Designing a minibinder against a SnoaL-like protein

The surface this binder covers belongs to a SnoaL-like domain-containing protein from Alphaproteobacteria. It is mostly a stretch of strands, where aliphatic side chains and tryptophans lie among charged residues, and it extends onto neighbouring loops and a helix. The binder is a 71-residue minibinder with three helices.

Target sequence: MASIRDRLNNLARDYAIAWSSGEPEAVAEFYAPDGQITINRGEPLQGRPAIAEMAKGFYAEFPDLEVRCDMMRWAGNHAIFVWTLEGHHSQTGNHVVTRGWEEWELTPDFKVQTSLGWFDADDYQRQIDGA

Starting binder sequence: SDETRKEYYKQVAIQLKDYLQPLADSAESEEKRKKLLEAKEKMQKVEEEEDPDEGERMLDETRDEIMKDFQ

This is the structural model for those sequences.
Amino acid sequence: MASIRDRLNNLARDYAIAWSSGEPEAVAEFYAPDGQITINRGEPLQGRPAIAEMAKGFYAEFPDLEVRCDMMRWAGNHAIFVWTLEGHHSQTGNHVVTRGWEEWELTPDFKVQTSLGWFDADDYQRQIDGA
Amino acid sequence: SDETRKEYYKQVAIQLKDYLQPLADSAESEEKRKKLLEAKEKMQKVEEEEDPDEGERMLDETRDEIMKDFQ
Repeated sequence: MASIRDRLNNLARDYAIAWSSGEPEAVAEFYAPDGQITINRGEPLQGRPAIAEMAKGFYAEFPDLEVRCDMMRWAGNHAIFVWTLEGHHSQTGNHVVTRGWEEWELTPDFKVQTSLGWFDADDYQRQIDGA
Repeated sequence: SDETRKEYYKQVAIQLKDYLQPLADSAESEEKRKKLLEAKEKMQKVEEEEDPDEGERMLDETRDEIMKDFQ
């Protein structure tokens, strides 16, 4: 059996790969069936269909979206996943590189029960606009 | 447990200190740069906090301050 460290590092890597795959359902499957993500303290996105729709929105704006895992740390069932998102915006053509993190509460079988996501939305929009 | 709680917020604080410095370096204004560096210093305090309730409170407060700069 892989160690807990190996399982968690694999989880973070595979989540980033899923995001980079362009497949909204691949992203959603990392969540518990009733899991949720909240971005920048906005409205929670409840359940896999909502999470897949969120991913689909990102792919519509960035057809070449790539997400990289920069670092993963954990304690108990809590983890912080630090990421870099990169792509070219579909409407403006501008290159966007933004960094952020997600703080996870994990189920015993290593699904994301809750995620709190954080990134600099103002800077993200400025990059989209070319400012 | 209290030990797990402390371990977690310290891990978050360590990561966010490293993450905030480059953001401050590339900030579009001196005001934003100062606020991000202040948040980095607050994360140092979070990393050093030994009371689990206080550490979690300080982390949450500092995340909210960073969020205002992300708006």

Every structure and every shift in binding described here is computed, and none has been checked by experiment. Each design makes one or more replacements in the current lead, the best binder so far, which at first is the starting sequence.

Problem. Binder R63, on helix 3, forms a salt bridge with target E103 and rests against W118, close to the like charge of target R41. If you try R63N, what outcome for binding do you anticipate?

Solution. A steep predicted decline, with no reliable placement of the binder. Asparagine is short and neutral, so it probably cannot replace either the charge pairing or the packing. R63 stays.

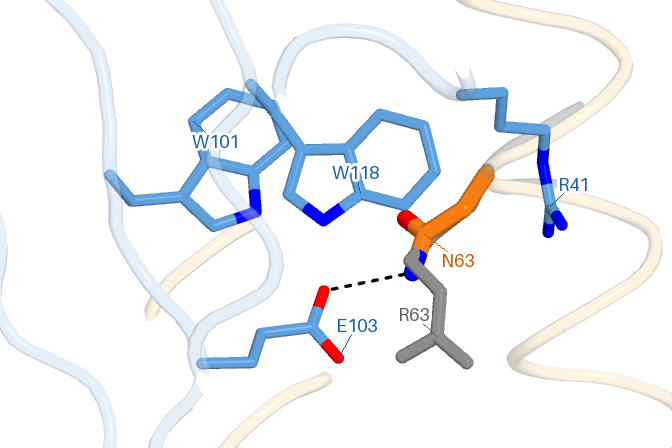
R63N, with the old side chain in gray, the new one in orange, and target R41, W101, E103 and W118 in blue. In every panel, a dashed line is a polar contact in that particular model; some don't hold up in repeat predictions, and the text doesn't count them.

Problem. Binder V12, on helix 1, sits against target I80. Does V12L reduce how well the binder holds on?

Solution. No, the modelled hold is about the same. Leucine touches target I80 and E103, while binder Y8 loses contact with target A79 and binder Q11 stops packing against target R73. Gains and losses may cancel, and valine is retained.

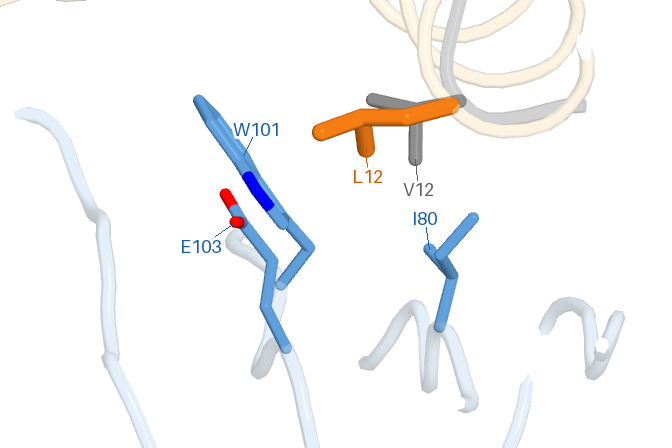
V12L beside target I80, W101 and E103.

Problem. Binder E7, on helix 1, lies against target A75. With E7W, would you call the result a stronger or a weaker binder?

Solution. Weaker, by prediction, and the bound arrangement becomes uncertain. The indole may be too bulky here, though there are no trustworthy contacts to confirm it. The current lead stands.

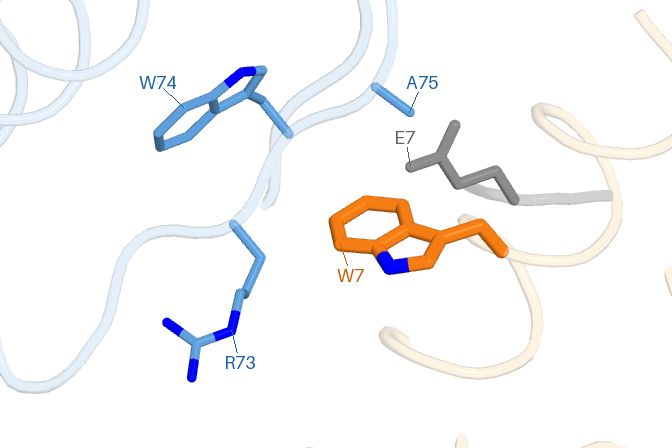
E7W with target R73, W74 and A75.

Problem. On helix 1, binder Y8 packs against target A75, H78 and A79 and hydrogen bonds to E103 and the A79 backbone, while binder Q11 hydrogen bonds to target R73. On helix 3, binder M67 touches target N40 and W118. For Y8F, Q11R and M67E together, what is the direction of any change in binding?

Solution. Sharply downward in the prediction, with no dependable pose, so all three are dropped. Losing a hydroxyl, setting arginine beside arginine and putting a charge against tryptophan could each hurt, but this design cannot separate them.

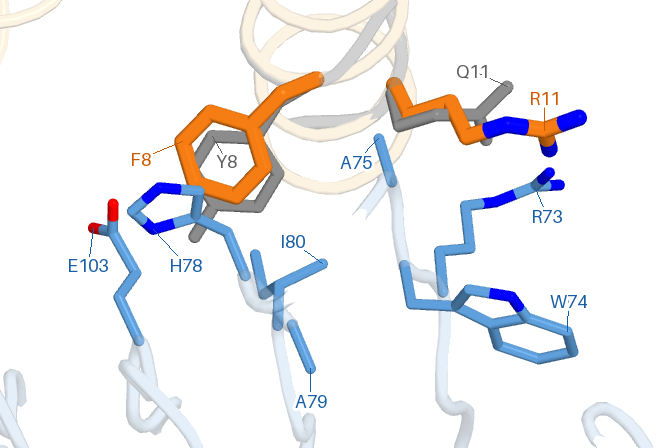
Y8F and Q11R, laid onto the earlier design's pose, with target R73, W74, A75, H78, A79, I80 and E103.

Problem. Return to binder R63, paired with target E103 and lying against W118. Which way does affinity move with R63Y?

Solution. Predicted affinity falls a long way, and the binder's position is unresolved. Tyrosine has the bulk that asparagine lacks, which suggests that the missing positive charge is their shared handicap. Arginine remains.

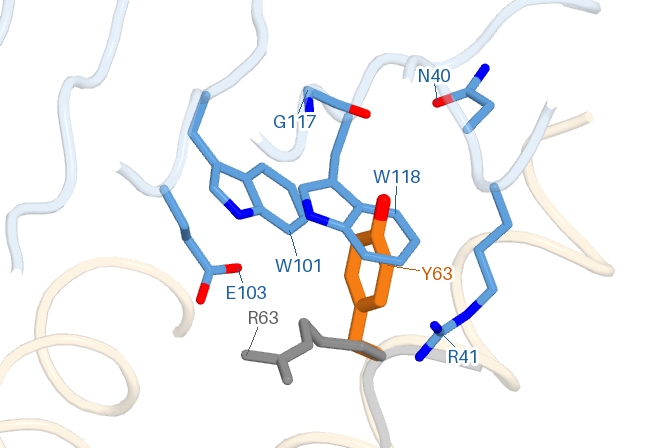
R63Y, superposed on the earlier design's pose, with target N40, R41, W101, E103, G117 and W118.

Problem. Binder Q15, on helix 1, contacts target M71 and I80. What would you expect from Q15A?

Solution. A large predicted improvement, and this becomes the current lead. Alanine keeps the contact with target I80. Binder D18 now reaches target M71 and binder Y19 gains a backbone hydrogen bond to target R99, although binder R63 packs less against target E103. The small side chain probably lets the helix settle better onto this nonpolar patch.

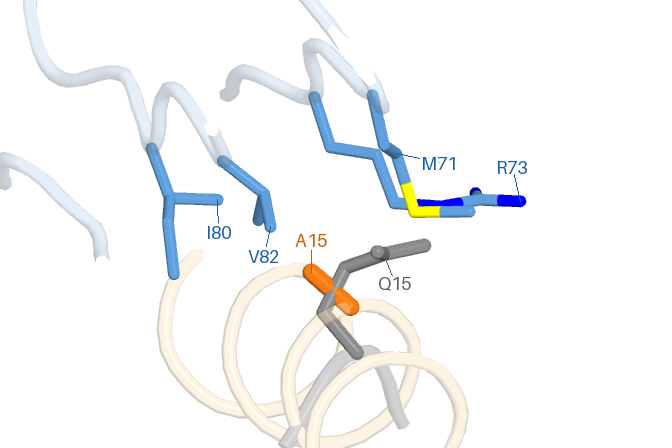
Q15A among target M71, R73, I80 and V82.

Problem. In the current lead, binder I14 on helix 1 leans on target R73. Does I14S loosen the hold?

Solution. Yes, the computed hold is reduced, and isoleucine stays. Serine only grazes target R73. Binder D18 gains a salt bridge to that arginine, but binder Q11 loses its hydrogen bond to it, and the binder Y19 backbone loses its bond to target R99. Position 14 seems to need enough bulk to cover the arginine.

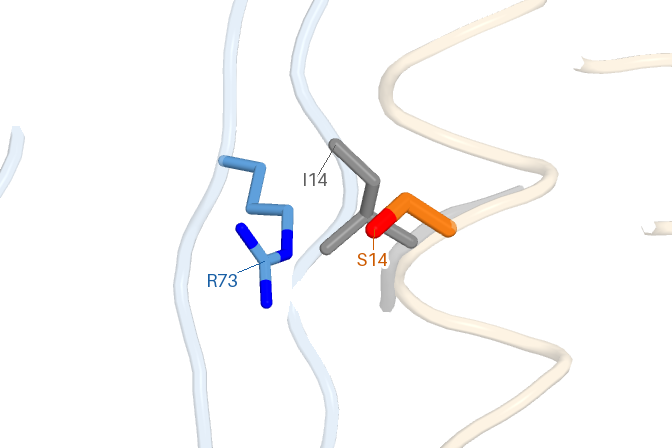
I14S next to target R73.

Problem. Take the same binder I14, against target R73. Does I14Y make a stronger or a weaker binder?

Solution. Neither, as predicted binding is comparable. Tyrosine spans target M71 and R73, apparently an adequate substitute whose wider reach brings no clear gain. The current lead is unchanged.

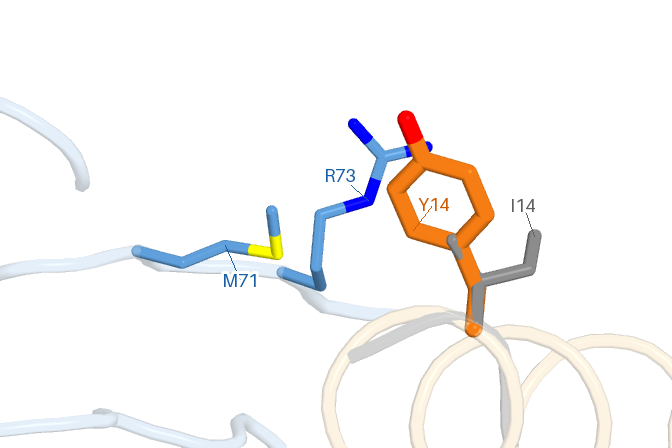
I14Y with target M71 and R73.

Problem. Binder Q11 both packs against target R73 and hydrogen bonds to it. For Q11I, in which direction does binding change, if at all?

Solution. Downward, in the model, so glutamine is kept. Isoleucine touches target R73, W74 and A75, and binder Y8 picks up a hydrogen bond to target E103. These contacts evidently do not compensate, perhaps because a polar side chain is a better neighbour for the arginine.

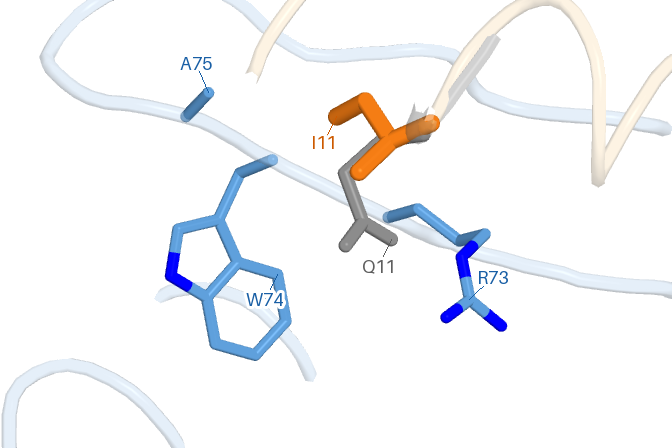
Q11I alongside target R73, W74 and A75.

Problem. Binder F70, at the end of helix 3, touches target W101, F119 and D120. Where does affinity go with F70I?

Solution. Predicted affinity stays roughly put. Of those partners isoleucine keeps only D120, and binder M67 loses touch with target N40. The contacts do not explain why this costs so little. F70 is retained.

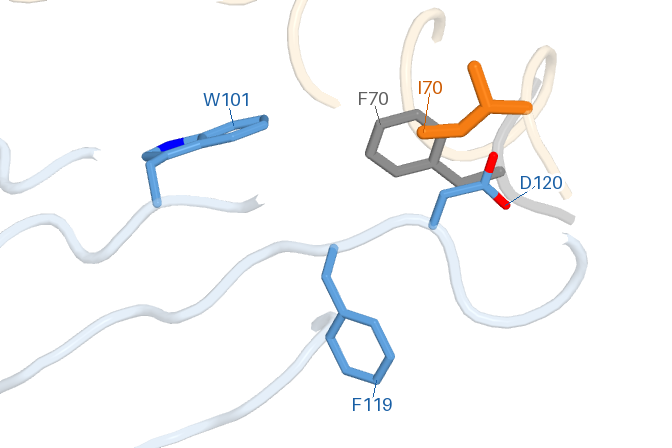
F70I near target W101, F119 and D120.

Problem. On helix 3, binder E61 has no lasting target contact, binder R63 pairs with target E103 and touches W118, and binder D64 pairs with target R41. What do you anticipate from E61K, R63Y and D64E together?

Solution. A decline in predicted binding, and none is carried forward. Binder K61 finds no steady partner, binder E64 keeps the bridge to target R41, and binder D60 gains one. Binder Y63 hydrogen bonds to target W101 and E103 and touches W118. Binder Y8 gains a bond to target E103, while the binder Y19 backbone loses its bond to target R99. The lost charge at 63 is again a plausible cause, though it is not isolated here.

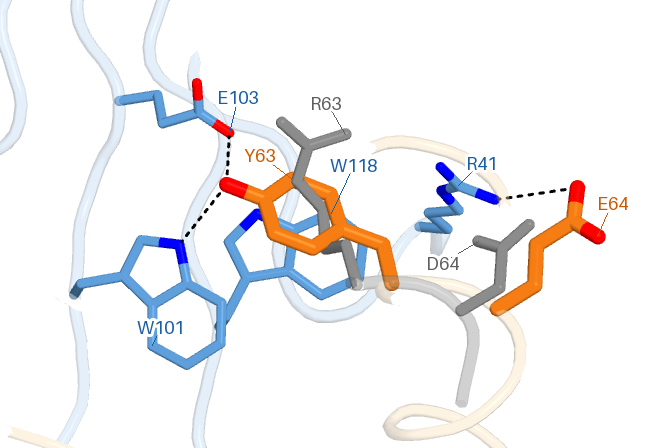
R63Y and D64E with target R41, W101, E103 and W118.

Problem. Binder I14 still rests on target R73. Does I14M weaken the grip?

Solution. No, the expected grip is essentially unaffected. Methionine covers target R73, which binder A15 now touches too, while binder M67 slips off target N40. Another sizeable nonpolar side chain seems to do the same job, and the current lead stands.

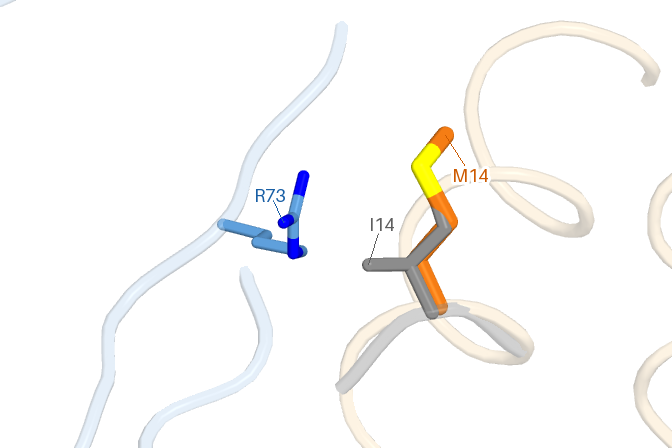
I14M beside target R73.

Problem. Binder L16, on helix 1, nestles against target I80 and W101. Would you call L16Y stronger or weaker?

Solution. Much weaker, as computed. Tyrosine hydrogen bonds to target W101 and E103 but gives up I80, and the binder Y19 backbone loses its bond to target R99. The ring probably fits poorly where leucine bridges the nonpolar residues. L16 stays.

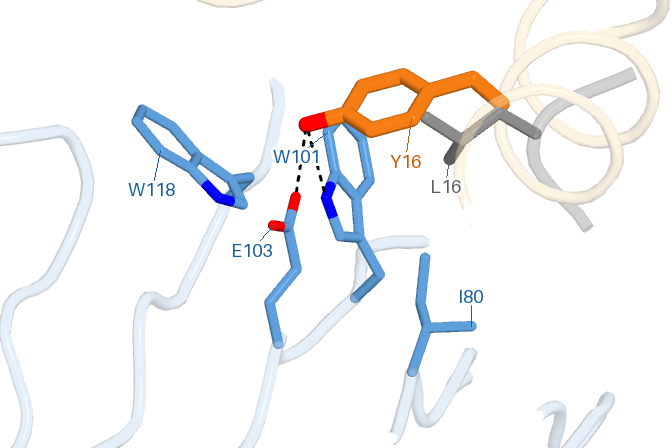
L16Y with target I80, W101, E103 and W118.

Problem. Binder K68, on helix 3, makes no persistent contact with the target. For K68D, what is the direction of any change?

Solution. Upward: predicted binding improves, giving a new current lead. Aspartate forms a salt bridge with target R41, against which binder M67 now packs, and binder Y8 and R63 add contacts with target E103. Reversing the charge near an arginine likely turns repulsion into attraction.

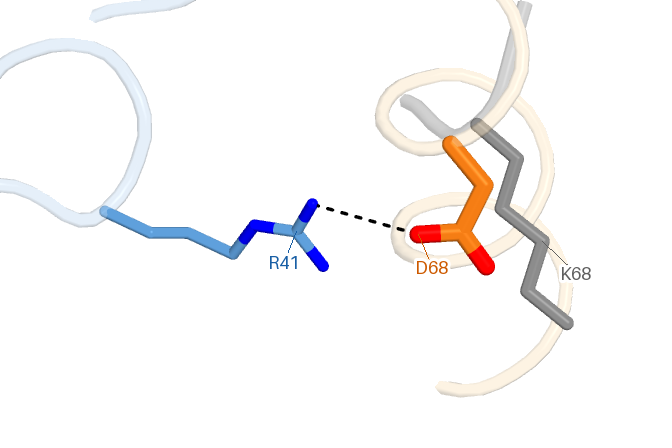
K68D and target R41.

Problem. Binder L16 touches target I80 and W101, binder D18 on helix 1 touches target M71, and binder F70 touches target F119 and D120. Which way does affinity move with L16F, D18T and F70Y?

Solution. Far downward, by prediction, and the set is discarded. Binder T18 keeps its partner, but binder F16 loses target I80 and binder Y70 loses target F119. Binder M67 trades target N40 for W101, and the binder Y19 backbone again lets go of target R99. The resemblance to L16Y points toward the ring at 16, without clearing the other replacements.

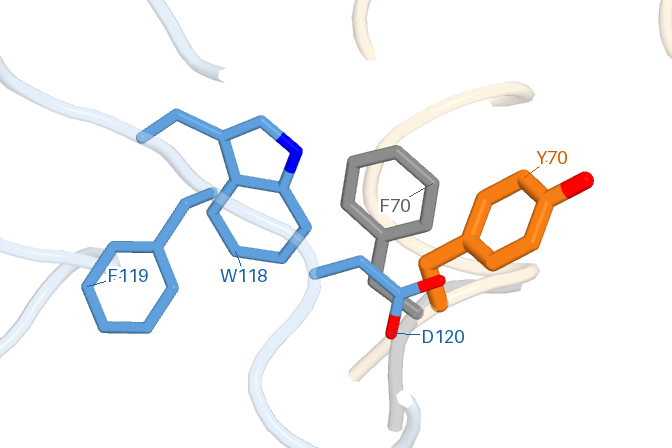
F70Y with target W118, F119 and D120.

Problem. Binder I66, on helix 3, only brushes target W101. If you try I66K, what do you expect?

Solution. A large drop in modelled binding, so isoleucine remains. Lysine finds no stable partner. Salt bridges from binder E28 to target R126 and from binder K32 to target D120 disappear, as does the packing of binder R63 against target E103. Such scattered losses suggest that isoleucine supports the binder's own shape.

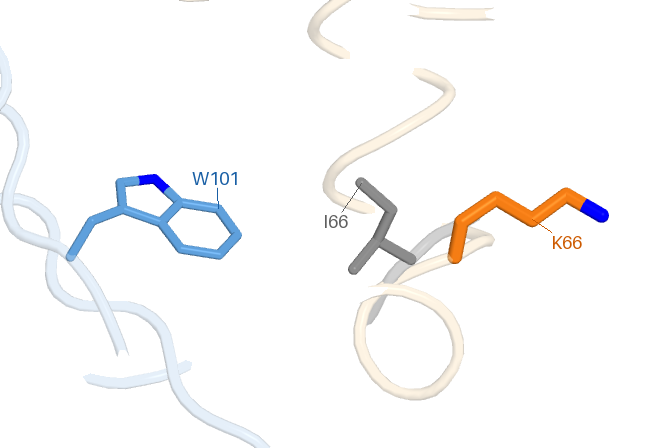
I66K near target W101.

Problem. Binder L23, on helix 1, has no regular partner on the target. Does L23E reduce the hold?

Solution. No, the predicted hold becomes firmer, and this is now the current lead. Glutamate forms a salt bridge with target R99. That seems to outweigh both the nearby negative charge of target D120 and the loss of the hydrogen bond from binder Y8 to target E103.

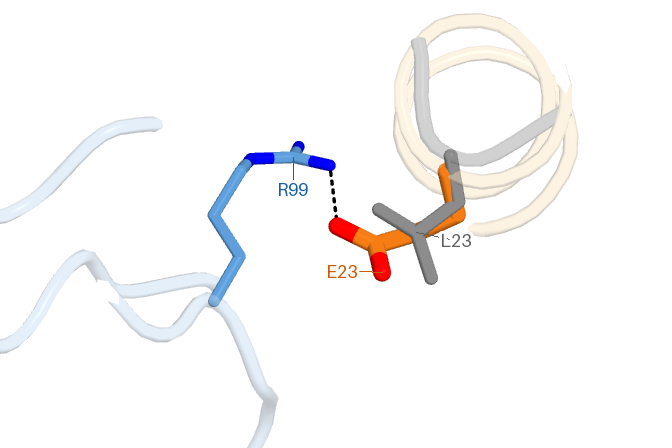
L23E beside target R99.

Problem. Binder I14 lies on target R73, binder R63 pairs with target E103 and touches W118, and binder M67 contacts target N40, R41 and W118. Do I14W, R63K and M67L together make a stronger or a weaker binder?

Solution. Stronger, in the prediction, and all three are kept. Tryptophan covers target M71 and R73. Lysine preserves the bridge to target E103 and packs against W101 and W118, while leucine keeps methionine's partners. Binder D68 loses its bridge to target R41. Broader packing with the charge at 63 conserved may explain the gain, but no single replacement can be credited.

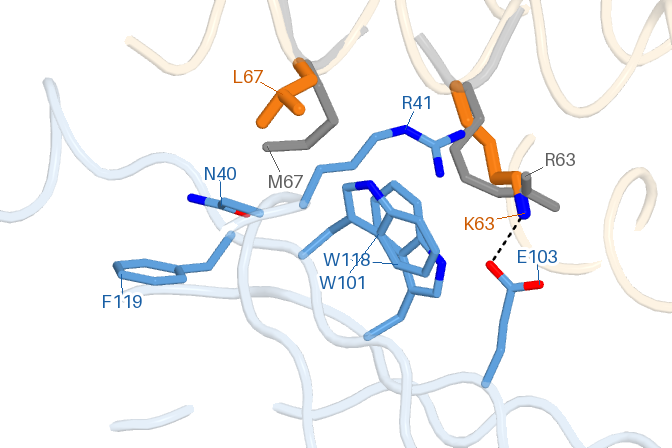
M67L and R63K with target N40, R41, W101, E103, W118 and F119.

This last design is the best overall. It carries I14W, Q15A, L23E, R63K, M67L and K68D, has a confidently modelled interface, and is predicted to bind far better than the start.

Final binder sequence: SDETRKEYYKQVAWALKDYLQPEADSAESEEKRKKLLEAKEKMQKVEEEEDPDEGERMLDETKDEILDDFQ

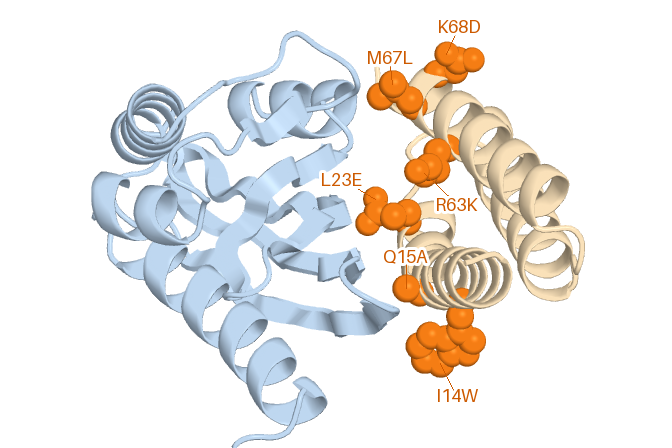
The whole final complex, with the target in pale blue, the binder in pale orange, and side chains that differ from the start as orange spheres.

So what does this target want from a binder? Along helix 1, the predictions favor a close nonpolar fit over target I80 and W101, with valine or leucine at binder position 12, a small alanine at 15 and leucine at 16. Beside target R73 they favor glutamine at 11 and a substantial side chain at 14. Binder Y8 and Y19 flank this patch, packing against the strands and hydrogen bonding to their backbone, though neither is tested alone.

Elsewhere the predictions favor complementary charges: a long positive side chain at binder position 63 for target E103, an acid at 23 for target R99, and acids at 64 and 68 near target R41, although the bridge from 68 does not persist. Methionine or leucine at 67 covers target W118, and position 70 accepts isoleucine as well as phenylalanine. The predictions argue against a neutral residue at 63, an aromatic ring at 16, tryptophan at 7, isoleucine at 11, serine at 14, and lysine in place of the nonpolar side chain at 66.